Student: What is the target?

Tutor: A KH domain-containing protein from Halobacteria, possibly just one domain of it. The site is an exposed strand with a neighboring helix and loops.

Student: Here are the sequences.

Target: MTKEPIEVLDDLANQVADEFEAYRQPDEFKDVSLVIENSDEERPTLIVHVDREDAESLADRIEEFLREHGARTERERHSATDVRVLATVD

Starting binder: GYYIRVLERSEDGRLRLVVIRDDVEYRVTARGNILYVNRPPAPVTPEVLRAIRAALRNPDEDEFYYQ

The two are predicted to dock like this:
Amino acid sequence: MTKEPIEVLDDLANQVADEFEAYRQPDEFKDVSLVIENSDEERPTLIVHVDREDAESLADRIEEFLREHGARTERERHSATDVRVLATVD
Amino acid sequence: GYYIRVLERSEDGRLRLVVIRDDVEYRVTARGNILYVNRPPAPVTPEVLRAIRAALRNPDEDEFYYQ
């Protein structure tokens, strides 16, 4: 029985949340946010929003973690402190 | 500014909500620390995320207006 991509991304999101918990505390949640976007026409995507002064460095760690767990990743840079990591699975 | 309205609070802790910013409407389900956005009309920005999280810290209210 094969998991659907959305289910795999849900598992991955929870793993990222656990691994990077220090950056997601409720009162400081602006640093890292986890979003799953679903569409009828494209594969679902896990988006990790990183909003902090060392965003590129943290994004590097998050991408490595996601790739080690089977995801393909891309990065969208909006500013030096506002980076998004996009993850998809087959 | 933002308008946020909680549409449903499930027994298992899930919330369904709508966020409107600049005529863009996001339909969001929140579960734990993860947001699920179905068929978003535009990418979710950090500003929208901050507004959602601020609203979620006020569980006694179902309607929020932010700058």

How do they meet?

Tutor: The binder's fourth strand pairs with target L34, I36 and N38, and its helix lies over the target's sheet. All structures and binding outcomes here are computed, not measured.

Student: Binder loop residue V44 grazes target E37, H49 and R84; helix residue L49 packs against target S33, V35 and H49. With only V44I/L49K changed, would binding stay the same?

Tutor: No, it is predicted to decrease, with no reliable pose. Lysine may be poorly suited to covering target V35, though neither substitution is isolated.

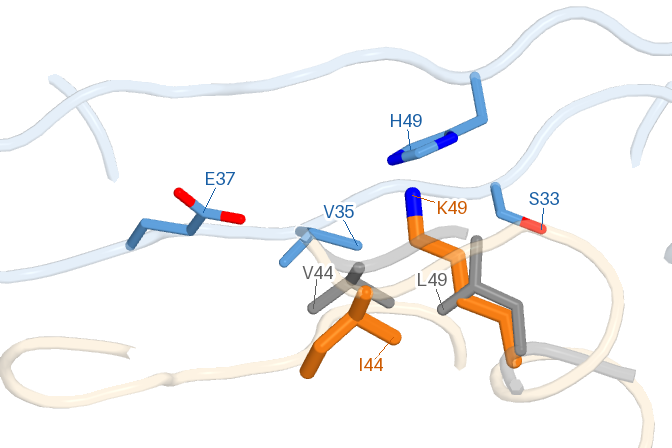
V44I/L49K overlaid on the earlier pose near target S33, V35, E37 and H49, with old side chains gray, new ones orange and target residues blue. Each close-up shows one of several predicted models, with close polar atoms joined by dashes; the text counts only contacts that most of the models share.

Student: Binder strand residue N38 brushes target N38. What's the outcome of N38S/V44P?

Tutor: A predicted reduction, with uncertain docking. Proline lacks a backbone NH and may distort the loop.

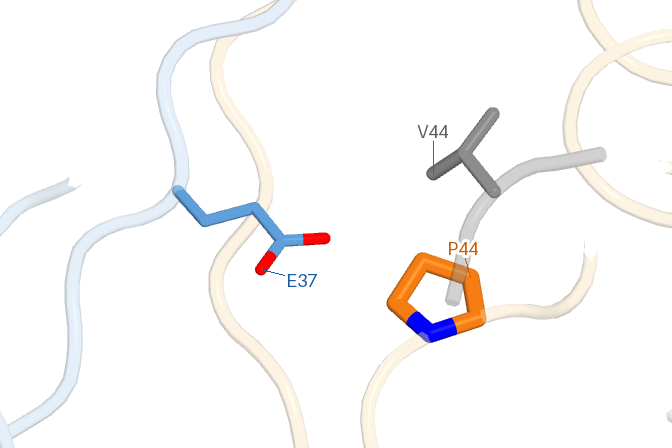
V44P beside target E37.

Student: Binder V37 makes backbone hydrogen bonds with target I36 and N38. What happens with V37A/N38K?

Tutor: Predicted binding decreases, and no convincing pose emerges. Alanine favors strands less than valine, perhaps loosening the pairing.

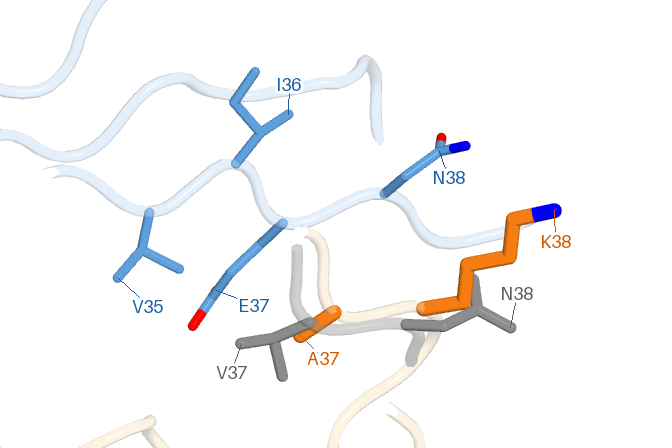
V37A/N38K beside target V35, I36, E37 and N38.

Student: Binder R31, on the third strand, forms a salt bridge with target D10. Does R31Q/N38R improve binding?

Tutor: No, modelled binding worsens. Neither new residue holds a contact, and binder Y36 stops packing on target D10. Losing that charge pair may matter.

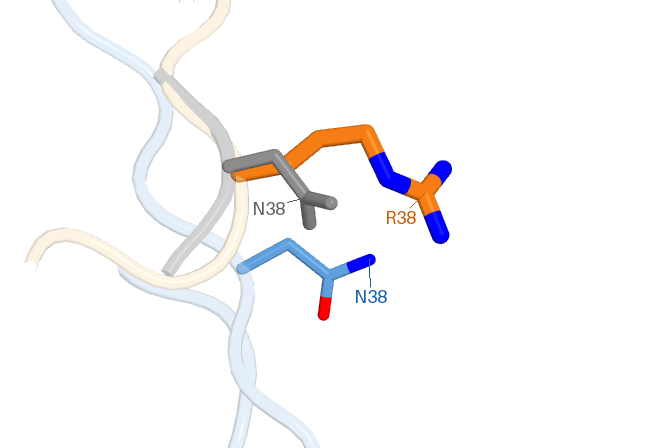
N38R beside target N38.

Student: Binder Y36 hydrogen-bonds to target D10 and packs against it and I36; helix residue A54 has no lasting contact. What's the verdict on Y36W/A54L?

Tutor: Unfavorable: weaker predicted binding, without a dependable pose. Tryptophan is bulkier and lacks tyrosine's hydroxyl, a possible cause.

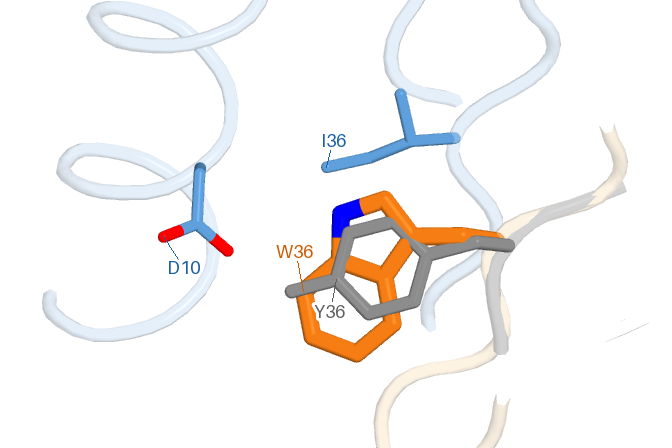
Y36W beside target D10 and I36.

Student: Binder helix residue P46 skims target H49 and D82. Is binding lower or higher after N38D/P46L?

Tutor: Higher in the prediction, so this becomes the working design. Binder D38 still only brushes target N38, while L46 packs against target D51. Leucine's reach may help, but the pair shares credit.

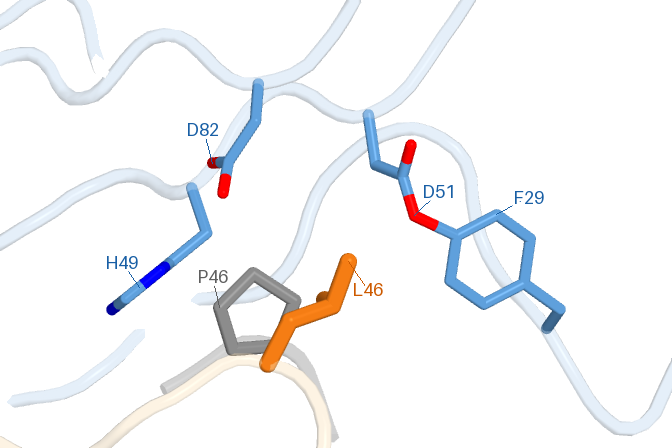
P46L among target F29, H49, D51 and D82.

Student: Binder V44 remains peripheral, and L49 rests on target V35 and H49. Would V44I/L49Y leave binding unchanged?

Tutor: No, computed binding falls. Yet binder I44 hydrogen-bonds through its backbone to target E37, and Y49 bonds to target S33 while retaining the packing. These contacts don't explain the loss.

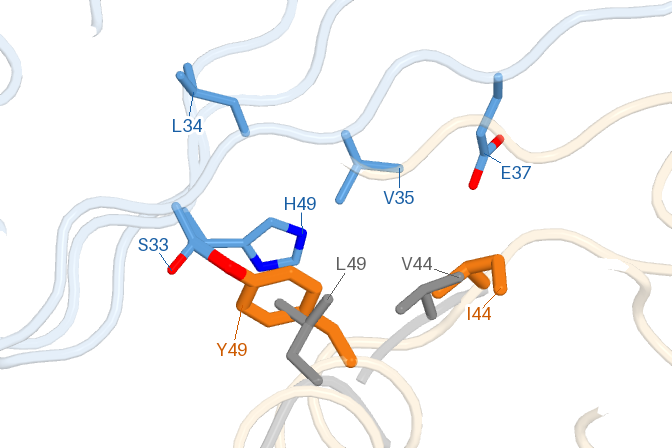
V44I/L49Y near target S33, V35, E37 and H49.

Student: Binder loop residue P40 leans on target E37, and D38 grazes target N38. What comes of D38E/P40Y?

Tutor: A predicted reduction. Binder Y40 finds no stable contact, and R39 loses its backbone bond to target N38. Proline may shape the strand's exit.

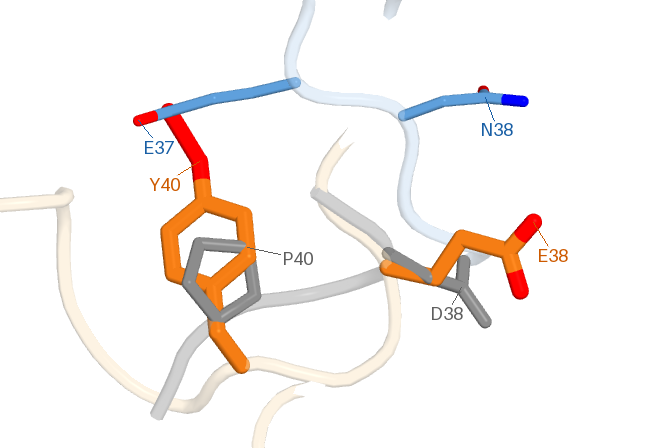
D38E/P40Y beside target E37 and N38.

Student: Binder L15 and V24, on the second and third strands, make no persistent target contact. What happens with L15V/V24R?

Tutor: Predicted binding increases, and both are kept. Neither engages the target, but binder V44 gains backbone bonds to target E37 and R84. Any effect is presumably indirect.

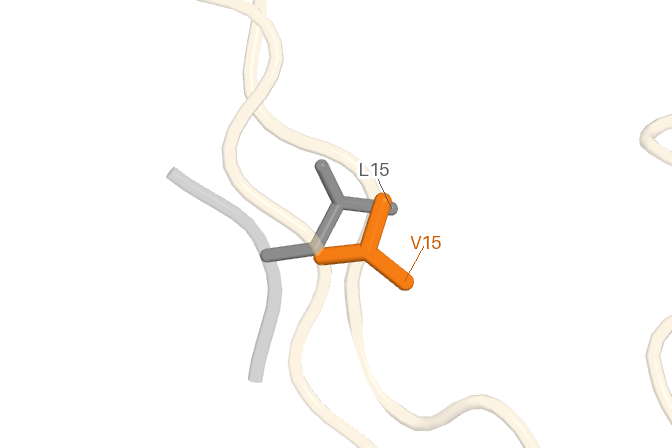
L15V, with no target residue close enough to draw.

Student: Binder loop residue P43 lightly touches target E37, as D38 does target N38. Does D38E/P43D help?

Tutor: No, it worsens predicted binding. Binder D43 gains a salt bridge with target R84, but R39 stops packing on target S39 and D40. The loop may shift unfavorably.

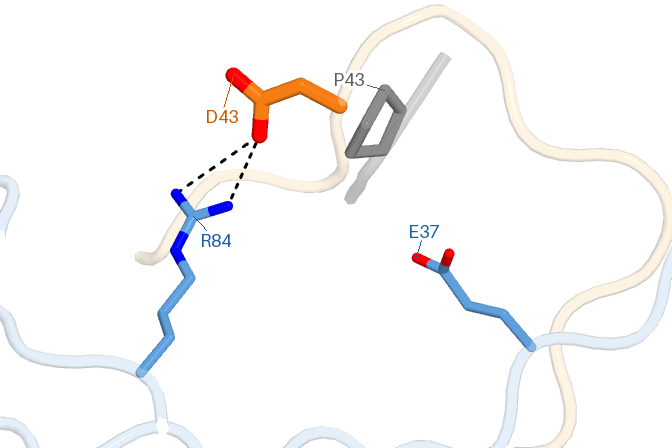
P43D beside target E37 and R84.

Student: Binder R24 lies outside the interface. Loop residue R39 pairs with target N38, packs on target S39 and D40, and forms a salt bridge with the latter. The verdict on R24D/R39N?

Tutor: Favorable: stronger predicted binding, making this the working design. Binder D24 stays clear. N39 keeps the pairing and hydrogen-bonds to target D40's backbone, so a short polar side chain may suffice.

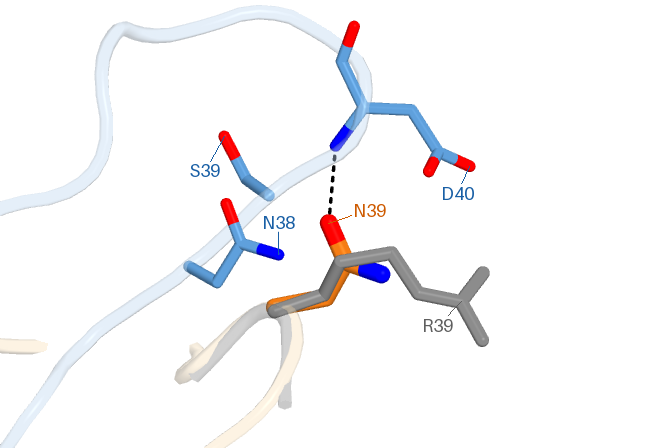
R39N beside target N38, S39 and D40.

Student: Binder strand residue I34 packs against target A13 and I36; helix residue R53 bonds to target D31 and S33. Lower or higher after I34L/R53Q?

Tutor: Neither; predicted binding is essentially the same, so neither is kept. Binder L34 preserves the hydrophobic packing, and Q53 bonds to target S33 alone. The lost salt bridge looks dispensable.

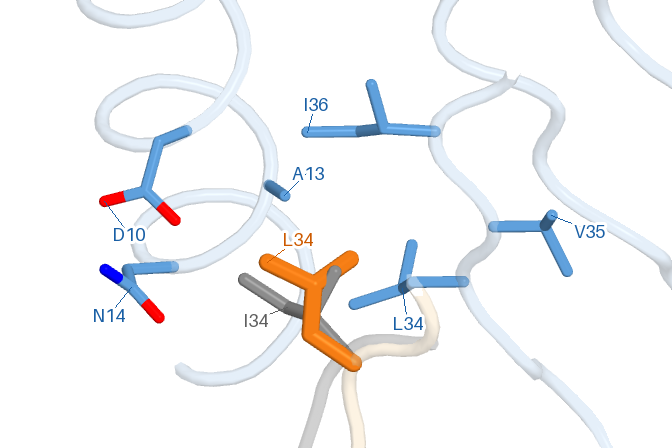
I34L among target A13, L34, V35 and I36.

Student: Binder loop residue N33 rests on target A17 and bonds to target R24; L46 packs against target D51 and D82. Would binding hold with N33S/L46G?

Tutor: No, it is expected to decrease. Binder S33 still bonds to target R24, but G46 merely grazes target R84. Glycine removes packing and may destabilize the helix.

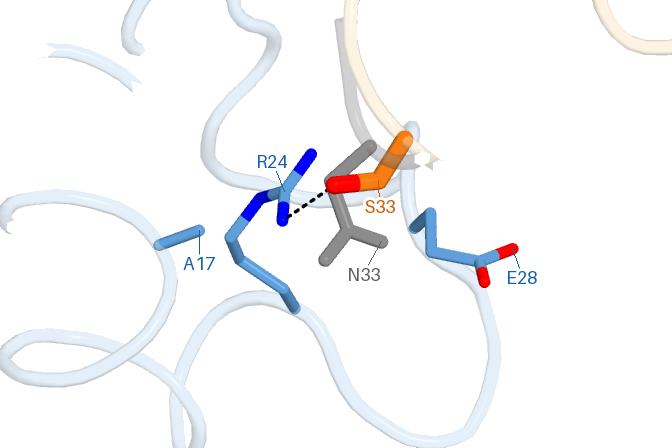
N33S near target A17, R24 and E28.

Student: Binder D24 makes no contact, while strand residue L35 pairs with target L34 and I36 and covers target V35. What's the outcome of D24R/L35Y?

Tutor: No meaningful predicted shift; the working design stands. Binder Y35 keeps those contacts and adds target S33. Backbone pairing plausibly tolerates either side chain.

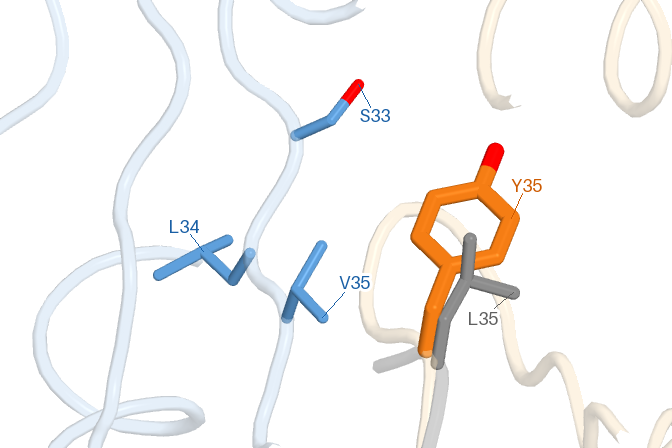
L35Y beside target S33, L34 and V35.

Student: Binder loop residue A42 has no regular partner. What happens with L35Y/A42S?

Tutor: Predicted binding stays put, and neither is adopted. Binder S42 remains unengaged, and Y35 reproduces leucine's contacts.

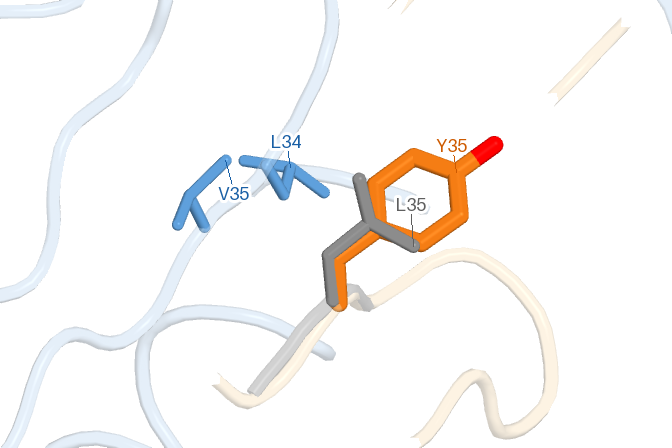
L35Y beside target L34 and V35.

Student: Binder R31 now just skims target D10, and V44's backbone bonds to target E37 and R84. Does R31L/V44Q strengthen binding?

Tutor: No, modelled binding weakens. Binder L31 loses touch, and Q44 bonds only to target R84. Either loss could contribute.

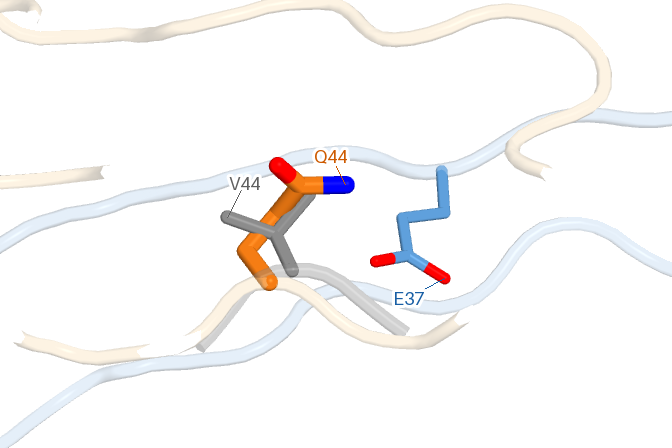
V44Q beside target E37.

Student: Binder L35 still covers target V35, and R53 bonds to target D31 and S33. The verdict on L35Y/R53F?

Tutor: Favorable: stronger predicted binding, and both carry forward. Binder F53 packs against target E28 and F29, and binder L46, L49 and R50 also close around F29. Since L35Y made little difference in other pairings, this nonpolar cluster is the likelier cause.

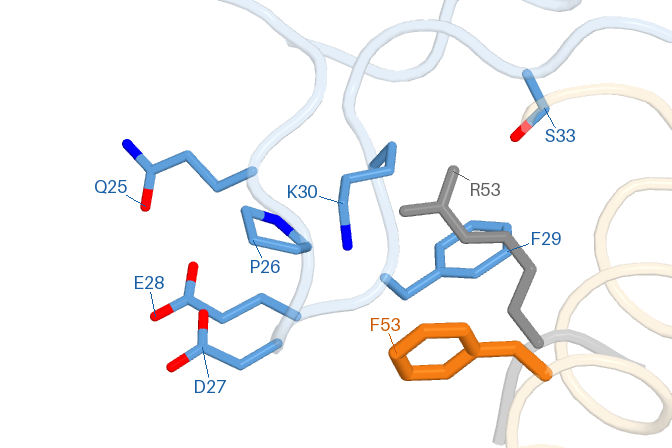
R53F beside the target loop containing E28, F29 and K30.

Student: Binder I34 sits against target A13, L34 and I36, and L46 against target F29, D51 and D82. Lower or higher after I34E/L46Y?

Tutor: Far lower in the prediction, with no trustworthy pose. Glutamate would put charge into a hydrophobic patch, and tyrosine may crowd target F29.

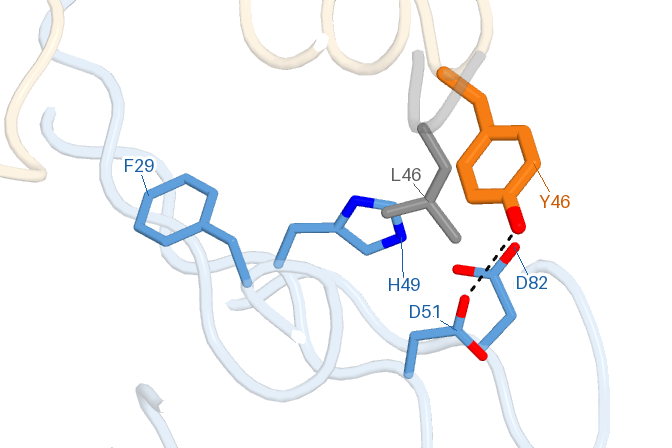
L46Y among target F29, H49, D51 and D82.

Student: Binder P43 grazes target E37, and F53 packs on target E28 and F29. Would P43K/F53S leave binding the same?

Tutor: No, predicted binding decreases. Binder K43 gains a salt bridge with target E76, but S53 only brushes target E28. Losing the aromatic packing probably outweighs the gain.

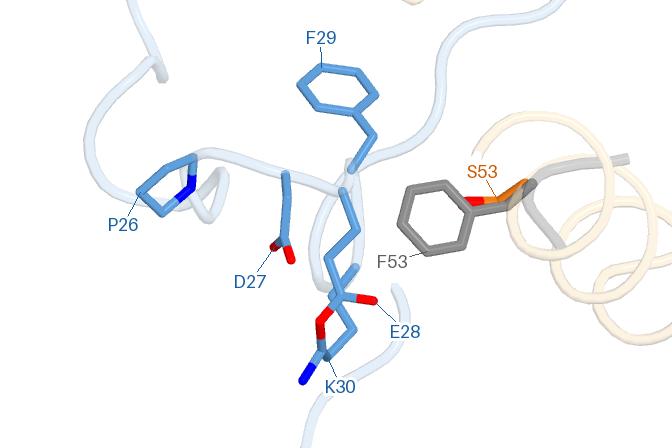
F53S beside target E28 and F29.

Student: Which design comes out best?

Tutor: The one carrying L15V/V24D/L35Y/N38D/R39N/P46L/R53F. It has a confidently modelled interface and is predicted to bind far better than the start.

Final binder: GYYIRVLERSEDGRVRLVVIRDDDEYRVTARGNIYYVDNPPAPVTLEVLRAIFAALRNPDEDEFYYQ

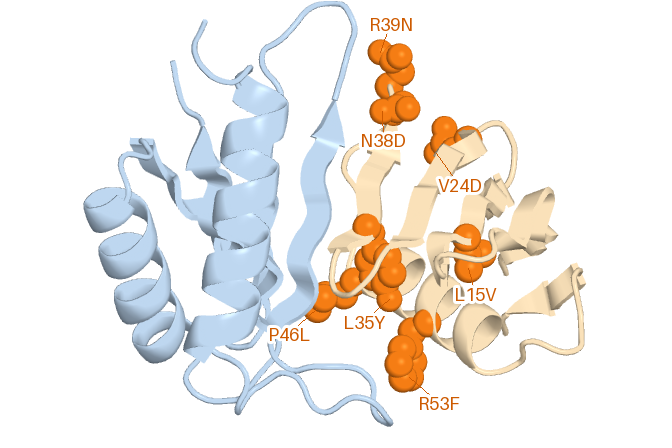
The final complex, with the target pale blue, the binder pale orange and side chains that differ from the start as orange spheres.

Student: What does this target want from a binder?

Tutor: The predictions favor backbone pairing from binder positions 35, 37 and 39 to target L34, I36 and N38. Around that strand, they favor isoleucine or leucine at binder 34 against target A13 and I36, tyrosine at 36 for target D10, and asparagine at 33 and 39 for target R24 and D40. Binder P40 and V44 hold the loop against target E37. On the binder's helix, L46, L49 and F53 surround target F29, while R50 pairs with target D51.

They disfavor variants that put charge at binder 34 or 49, shrink 46 or 53 to glycine or serine, or replace the loop's prolines, even for a new salt bridge. Because substitutions come in pairs, each single-position preference remains an inference.